Interviewer: What surface does this antibody Fv cover on its target, a bacterial ABM domain-containing protein? Both antibody chains are numbered sequentially.

Target: MSIWVILKSQVKSEKYDDLMGFLEKNLPRVRSFPGCFGVSVQRSSDDRTMLFQERWLSRSHHESYLESISQNGVMEALAGFLEKPPEILYLEDVDI

Starting design: VH: EVQLVESGGGLVQPGGSLRLSCAASGFTFSISIIHWVRQAPGKGLEWVASIDPKEGSTYYADSVKGRFTISADTSKNTAYLQMNSLRAEDTAVYYCARFHVFIGLDYWGQGTLVTVSS VL: DIQMTQSPSSLSASVGDRVTITCRASQSKDINVAWYQQKPGKAPKLLIYSNTNLLSGVPSRFSGSRSGTDFTLTISSLQPEDFATYYCQQEDWYLSTFGQGTKVEIK

Predicted structure:
Amino acid sequence: MSIWVILKSQVKSEKYDDLMGFLEKNLPRVRSFPGCFGVSVQRSSDDRTMLFQERWLSRSHHESYLESISQNGVMEALAGFLEKPPEILYLEDVDI
Amino acid sequence: EVQLVESGGGLVQPGGSLRLSCAASGFTFSISIIHWVRQAPGKGLEWVASIDPKEGSTYYADSVKGRFTISADTSKNTAYLQMNSLRAEDTAVYYCARFHVFIGLDYWGQGTLVTVSS
Amino acid sequence: DIQMTQSPSSLSASVGDRVTITCRASQSKDINVAWYQQKPGKAPKLLIYSNTNLLSGVPSRFSGSRSGTDFTLTISSLQPEDFATYYCQQEDWYLSTFGQGTKVEIK
């Protein structure tokens, strides 16, 4: 079944605008990657927390995406805007 | 296949020096963060040093700061740990490991033993 | 800097037992934890990252959880191959902090 992937990240001081520029160029690649159904991005009011809410066909499809960006340097470029490794949650819908 | 192979361990007298190597393959070394972690006989894991080869940034545990130097040669896909002014308490198996940016220390070498003894 | 205090330092258990290991962070900052398994003479093996995520190939009897500054590794039904030493580690790209370890021994 399809899943939610939540990435909770902490943005480096004064890197928010640069990160926005990076995301504008790179999010279309995520949204077009096999198994991605969508990505939305939210921020806290102080620009220090950024949340990526993603819908994927499976955890394996998301892991394939992470592998792809670890080989081409995109993951490391993204890491340059962050204070620490993001928290990653793999979540299923609850039928209620 | 990701591999990390440590070498350069051995017996050395207190005050001596050794250089450890960590040969890497199966991943893009030049943009990967490499850690050295040690384990004294019968003891737990202790982080020693790390390097980001892309930026040349280096980080050290307080217990080794000023005595150990971590470096990398991206043309050889190899990280190094230069250990100077060795002490008996530096006796340990030394592991190198890759830090996967989102996952952590997912691949480890098999370790190399350093024994500091008279 | 952050210290990780791991408990217990050792425990004895039987096959089939539920085993719980706890790691406490010294600060209330937002941190994430990984869990490692190590068998004698072997390198540590990553089991869990980002508090709760099992690495591919890790059996589903392993689980991780977080409550404030307390992080827990649970083995729901201990198997013979699970007798090992377990370490928590505060996740940081550059500055790693390990707990002291928990040795799980056969009763």
């Amino acid at each position: 079944m399809s899943i939610w992937v939540i990435l909770k990240s902490q943005v480096k001081s004064e890197k928010y605008d640069d990160l926005m520029g990076f995301l504008e160029k790179n999010l279309p690649r995520v949204r077009s990657f096999p198994g991605c159904f969508g990505v939305s991005v939210q921020r806290s009011s102080d620009d220090r927390t950024m949340l990526f809410q993603e819908r994927w066909l499976s955890r394996s499809h998301h892991e394939s995406y992470l592998e792809s960006i670890s080989q081409n340097g995109v993951m490391e470029a993204l890491a340059g805007f962050l204070e620490k490794p993001p928290e990653i949650l793999y979540l299923e819908d609850v039928d209620i | 296949e990701v591999q990390l192979v440590e070498s350069g361990g051995g017996l050395v007298q207190p005050g001596g020096s050794l250089r450890l190597s960590c040969a890497a393959s199966g991943f893009t070394f030049s943009i990967s963060i490499i850690h050295w972690v040690r384990q004294a006989p019968g003891k737990g894991l202790e982080w020693v040093a790390s390097i980001d080869p892309k930026e040349g940034s280096t980080y050290y545990a307080d217990s080794v700061k000023g005595r150990f130097t971590i470096s990398a040669d991206t043309s050889k896909n190899t990280a190094y740990l230069q250990m100077n002014s060795l002490r008996a308490e530096d006796t340990a198996v030394y592991y190198c490991a890759r830090f996967h940016v989102f996952i952590g220390l997912d691949y480890w070498g098999q370790g190399t033993l350093v024994t500091v003894s008279s | 800097d952050i210290q990780m205090t791991q408990s217990p330092s050792s425990l004895s258990a039987s096959v089939g037992d539920r085993v719980t290991i706890t790691c406490r962070a010294s600060q209330s900052k937002d941190i994430n934890v990984a869990w490692y398994q190590q068998k004698p003479g072997k390198a540590p093996k990553l089991l869990i990252y980002s508090n709760t995520n099992l690495l591919s190939g890790v059996p589903s009897r392993f689980s991780g959880s977080r409550s404030g500054t307390d992080f827990t590794l649970t083995i729901s039904s201990l198997q013979p191959e699970d007798f090992a030493t377990y370490y928590c580690q505060q996740e940081d790209w550059y500055l790693s902090t390990f707990g002291q370890g928990t040795k799980v021994e056969i009763k």

Designer: It covers a helical patch around target Leu66, Met75 and Glu76, the loop from Leu82 to Pro86, and the strand from Glu87 to Tyr90. The heavy chain mainly faces the helices, while the light chain follows the loop and strand and reaches target Arg59. All structures and binding changes here are computed, not measured.

Interviewer: Does light Y49L strengthen or weaken the predicted complex?

Designer: It weakens it greatly. Light Tyr49, a framework residue, hydrogen-bonds to target Arg59. Leucine has no hydroxyl and makes no lasting contact. Light Ser50 gains contact with target Glu87, and light Trp93 a bond to the target Leu82 backbone, but these apparently cannot compensate.

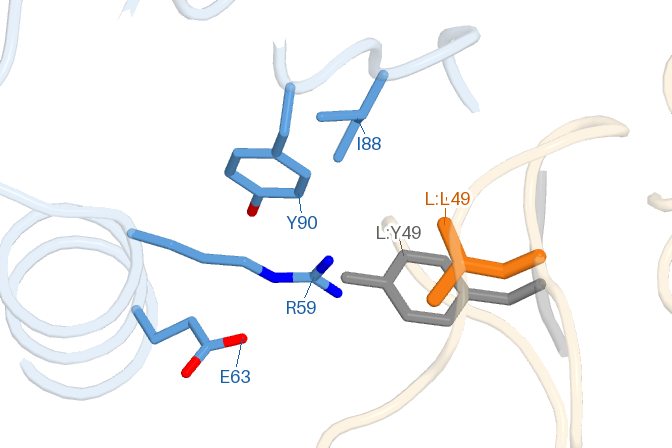
Light Y49L near target Arg59, Glu63, Ile88 and Tyr90, with the old side chain gray, the new one orange and target residues blue. These views use one predicted model apiece and draw its polar contacts as dashes; the text follows the consensus of the predictions, so the two can differ.

Interviewer: How does light S50D compare with the best design so far, still the starting one?

Designer: It probably underperforms it by far. Light Ser50, in CDR-L2, hydrogen-bonds to the backbone of target Ile88. With aspartate, the complex cannot be modelled reliably. A negative charge near target Glu87 may be unwelcome, as may the extra size.

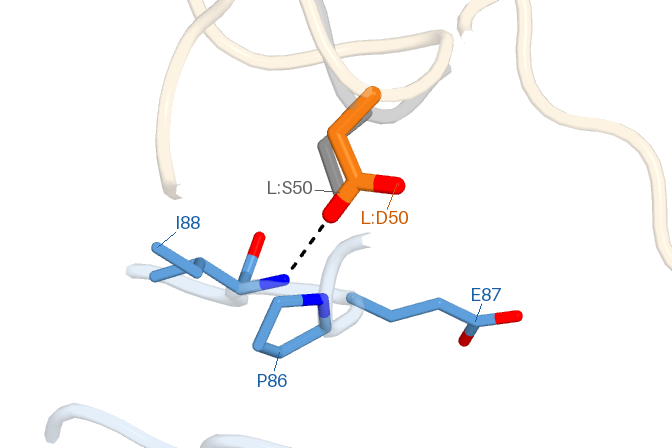
Light S50D beside target Pro86, Glu87 and Ile88.

Interviewer: Which direction does predicted binding move with heavy F102D?

Designer: Steeply downward. Heavy Phe102, in CDR-H3, nestles among target Leu66, Met75, Leu78, Pro86 and Ile88. The aspartate candidate has no dependable placement, plausibly because a short, charged side chain suits that nonpolar pocket poorly.

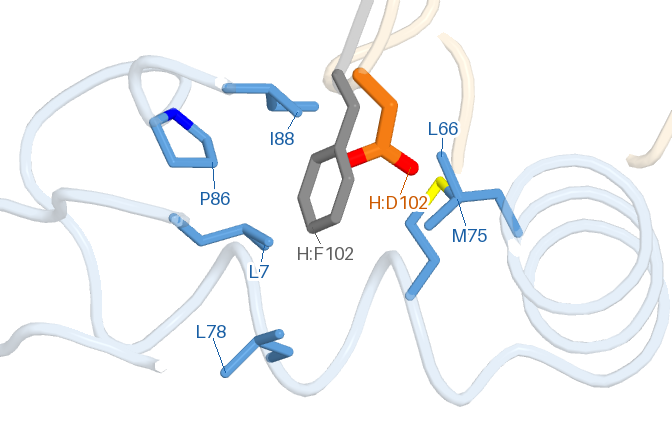
Heavy F102D, laid onto the earlier design's pose, among target Leu66, Met75, Leu78, Pro86 and Ile88.

Interviewer: Is light N53Y expected to enhance binding?

Designer: No, it is expected to reduce it sharply. Light Asn53, in CDR-L2, hydrogen-bonds to the target Ile88 backbone and rests against target Tyr90. Tyrosine leaves the binding arrangement uncertain. Its ring may be too bulky to sit where the small amide meets the strand.

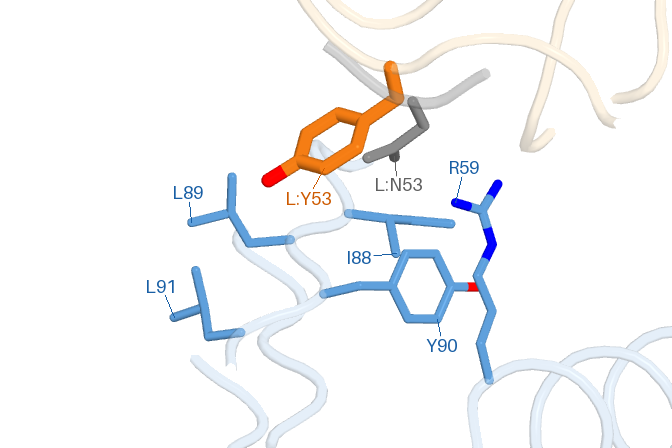
Light N53Y near target Arg59, Ile88, Leu89 and Tyr90.

Interviewer: Does light N53D hurt predicted binding?

Designer: Yes, badly, and again no trustworthy complex emerges. Aspartate is about the size of asparagine, so bulk cannot be the whole story here. It adds a charge and lacks the amide's hydrogen-bond donor, which the target Ile88 backbone may need.

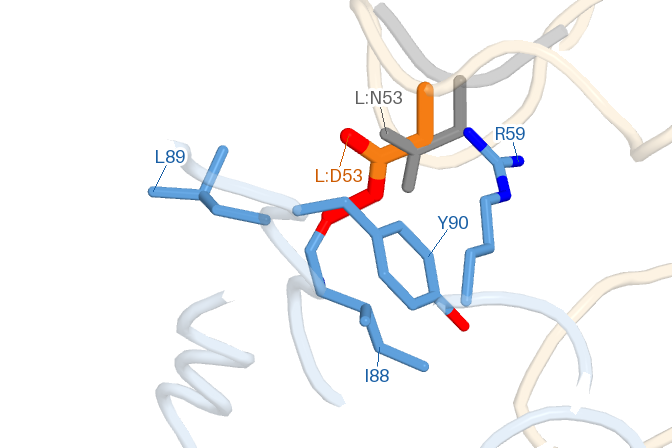
Light N53D near target Ile88, Leu89 and Tyr90.

Interviewer: Does light N53P make the modelled complex stronger or weaker?

Designer: Weaker. Proline keeps the contact with target Tyr90 but loses the hydrogen bond to target Ile88. That suggests the bond matters, although proline could also constrain the loop.

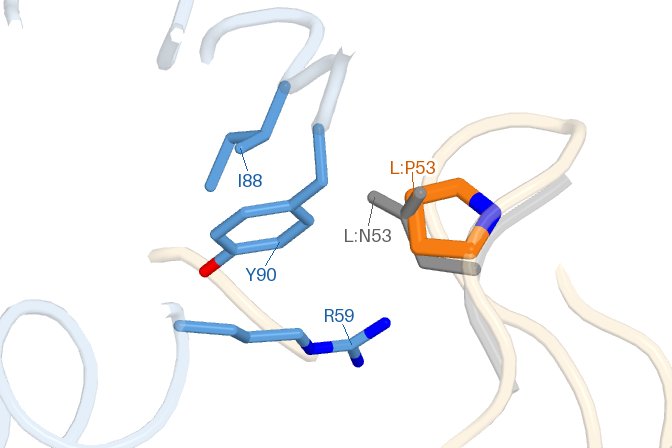
Light N53P with target Arg59, Ile88 and Tyr90.

Interviewer: How does light N53I fare against the best design so far?

Designer: It probably falls short of it. Isoleucine lies against target Ile88, Leu89 and Tyr90, yet cannot make asparagine's hydrogen bond. Broader nonpolar contact seems a poor trade for that polar link to the strand.

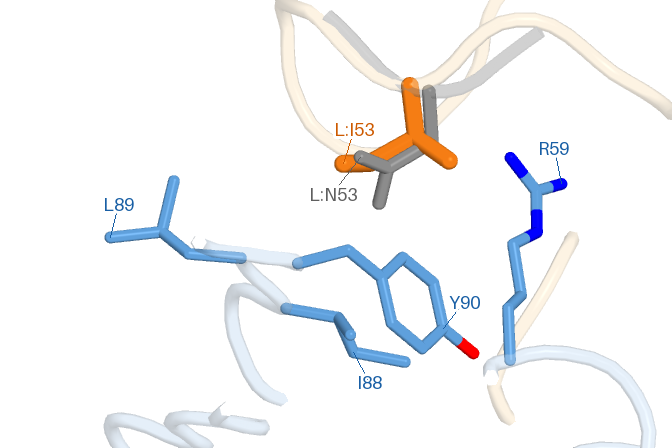
Light N53I alongside target Ile88, Leu89 and Tyr90.

Interviewer: Which way does light S50T shift computed binding?

Designer: Far downward. Threonine retains a hydroxyl like the one serine offers the target Ile88 backbone, yet its position on the target is unresolved. Since aspartate also does poorly, I suspect there is little room here, even for an added methyl group.

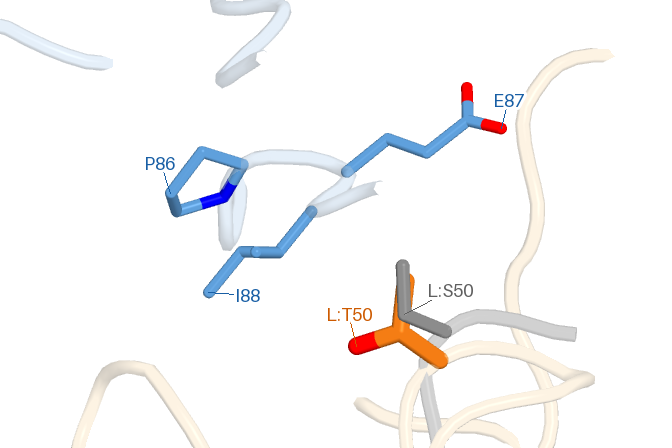
Light S50T beside target Pro86, Glu87 and Ile88.

Interviewer: Does heavy F102Q enhance binding in the prediction?

Designer: No, it reduces it greatly, and the model finds no convincing fit. Glutamine is neutral, so aspartate's charge is unlikely to be the only problem at this position. Both remove the large nonpolar ring that fills the pocket around target Leu66, Met75 and Leu78.

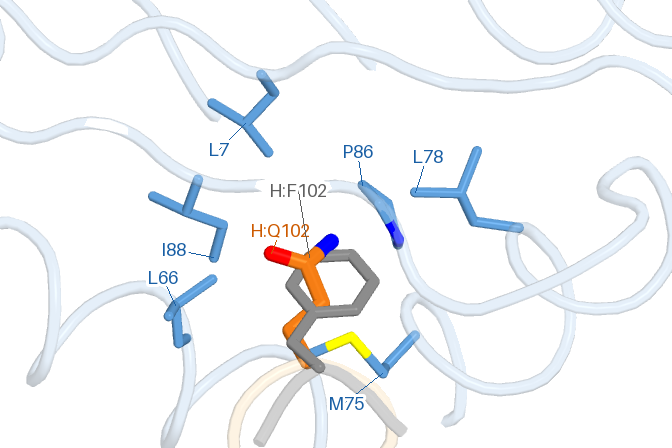
Heavy F102Q among target Leu66, Met75, Leu78, Pro86 and Ile88.

Interviewer: Is light L54Y predicted to hurt binding?

Designer: Yes, it is. Light Leu54, in CDR-L2, hydrogen-bonds to target Arg59 through its own backbone, and tyrosine preserves that bond. The contacts do not explain the loss.

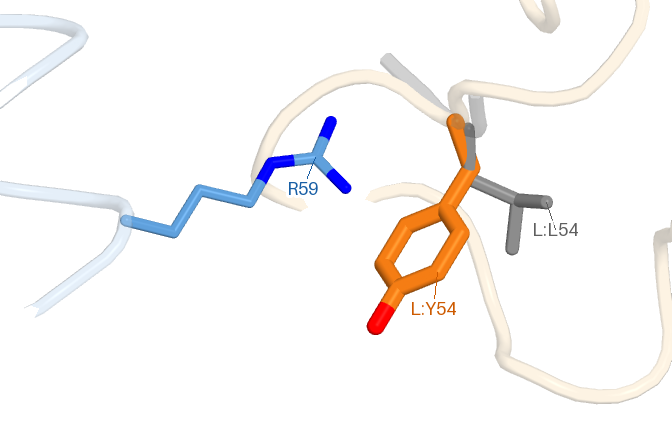
Light L54Y next to target Arg59.

Interviewer: Should heavy D52R strengthen or weaken the complex?

Designer: It is predicted to strengthen it. Heavy Asp52, in CDR-H2, has no persistent contact with the target. Arginine reaches target Glu76, lying against it and forming a salt bridge. Replacing a negative charge with a long, positive side chain likely suits this acidic spot on the helix. This candidate becomes the best design so far, and D52R is carried forward.

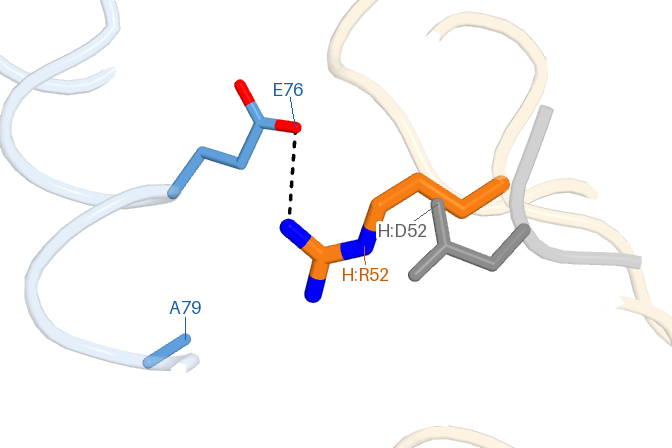
Heavy D52R near target Glu76 and Ala79.

Interviewer: How does light S50P compare with that design?

Designer: It probably does far worse, with no reliable structure for the complex. Proline removes the hydroxyl that bonds to the target Ile88 backbone and restricts the loop. Together with aspartate and threonine, it suggests a need for both serine's small size and its hydrogen bond.

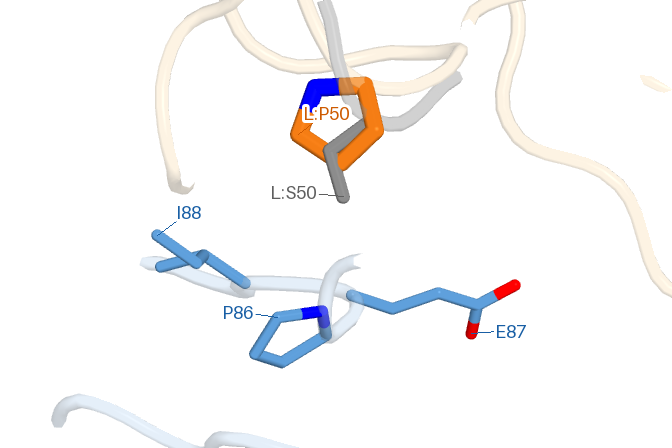
Light S50P beside target Pro86, Glu87 and Ile88.

Interviewer: Where does predicted binding go with light W93Y?

Designer: Downward. Light Trp93, in CDR-L3, spreads across target Ala79, Leu82, Glu83, Lys84 and Pro85. Tyrosine loses the Leu82 contact, keeps the rest and adds a hydrogen bond to the Lys84 backbone. Heavy Val101 also gains contact with target Ala79. The broader tryptophan ring seems worth more than those gains.

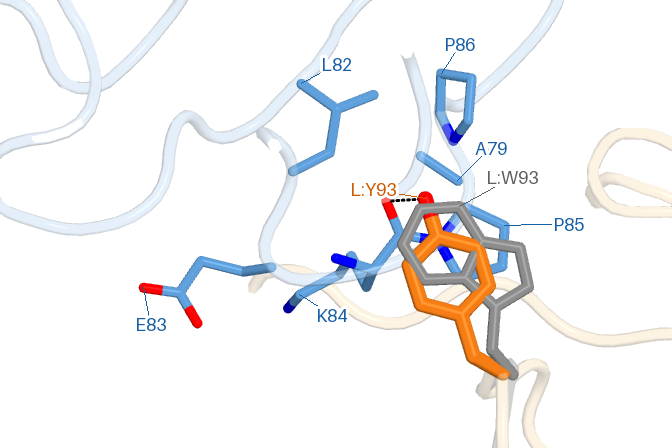
Light W93Y against target Ala79, Leu82, Glu83, Lys84 and Pro85.

Interviewer: Does light T52S enhance modelled binding?

Designer: No, it is essentially unaltered. Light Thr52 lies in CDR-L2, but neither it nor serine engages the target steadily, so the missing methyl group probably matters little. The mutation is not kept.

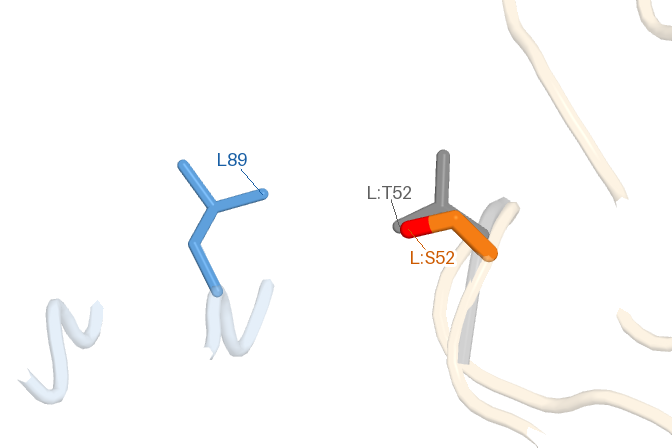
Light T52S near target Leu89.

Interviewer: Does light T52V hurt binding in the model?

Designer: No, it stays about the same. Valine swaps threonine's hydroxyl for a methyl group and likewise makes no sustained target contact. The hydroxyl appears dispensable too, but with nothing gained, threonine stays.

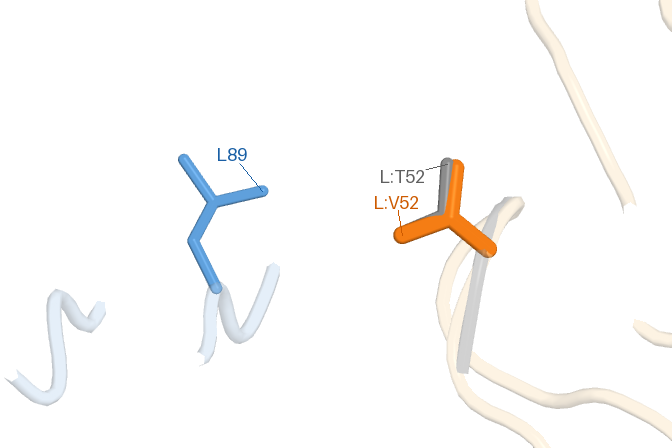
Light T52V near target Leu89.

Interviewer: Does light N51K strengthen or weaken the computed complex?

Designer: It weakens it. Light Asn51, in CDR-L2, only grazes target Glu87, whereas lysine forms a salt bridge with it. Heavy Val101 also gains contact with target Ala79, and light Asn32 a hydrogen bond to the target Pro85 backbone. These gains leave the decline unexplained, and they show that a new salt bridge does not guarantee a better prediction.

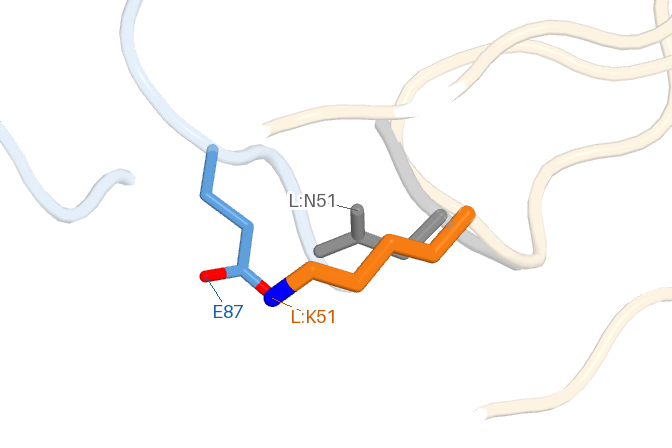
Light N51K beside target Glu87.

Interviewer: How does heavy V101L compare with the best design so far?

Designer: It probably outperforms it. Heavy Val101, in CDR-H3, touches target Met75. Leucine keeps that contact and extends to target Glu76, so its extra length likely covers the helix more fully. The mutation is kept.

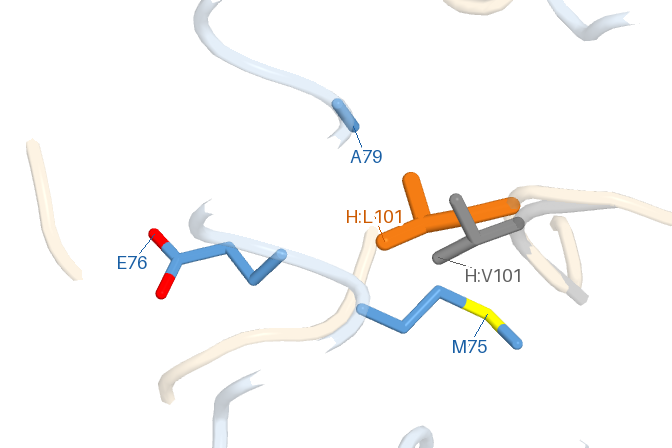
Heavy V101L near target Met75, Glu76 and Ala79.

Interviewer: Which design comes out best overall?

Designer: The one combining heavy D52R and V101L. It is predicted to bind far better than the start, and its interface is modelled with confidence.

Final design: VH: EVQLVESGGGLVQPGGSLRLSCAASGFTFSISIIHWVRQAPGKGLEWVASIRPKEGSTYYADSVKGRFTISADTSKNTAYLQMNSLRAEDTAVYYCARFHLFIGLDYWGQGTLVTVSS VL: DIQMTQSPSSLSASVGDRVTITCRASQSKDINVAWYQQKPGKAPKLLIYSNTNLLSGVPSRFSGSRSGTDFTLTISSLQPEDFATYYCQQEDWYLSTFGQGTKVEIK

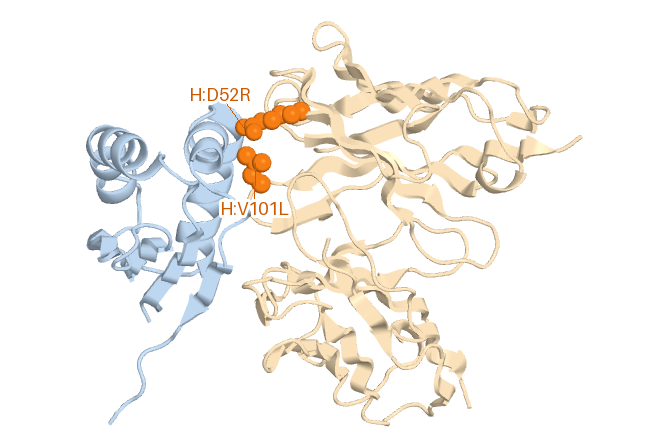
The whole final complex, with the target pale blue, the binder pale orange and side chains that differ from the start as orange spheres.

Interviewer: What does this target want from a binder?

Designer: The predictions favor a large nonpolar ring at heavy 102, filling the pocket between the target's helices and strand, and tryptophan at light 93, covering the target loop. They favor precise hydrogen bonding from light Ser50 and Asn53 to the target Ile88 backbone, and from light Tyr49 to target Arg59.

The gains lie around target Glu76, with a long, positive side chain at heavy 52 and leucine's added reach at heavy 101. In the final model, heavy Lys54 also forms a salt bridge with that glutamate, though its contribution is not isolated.

The predictions argue against polar replacements for heavy Phe102, against trading the light chain's hydrogen bonds for nonpolar contact, and against even close mimics of light Ser50 or Asn53. Lysine at light 51 and tyrosine at light 54 are also disfavored, while light 52 tolerates small substitutions without benefiting from them.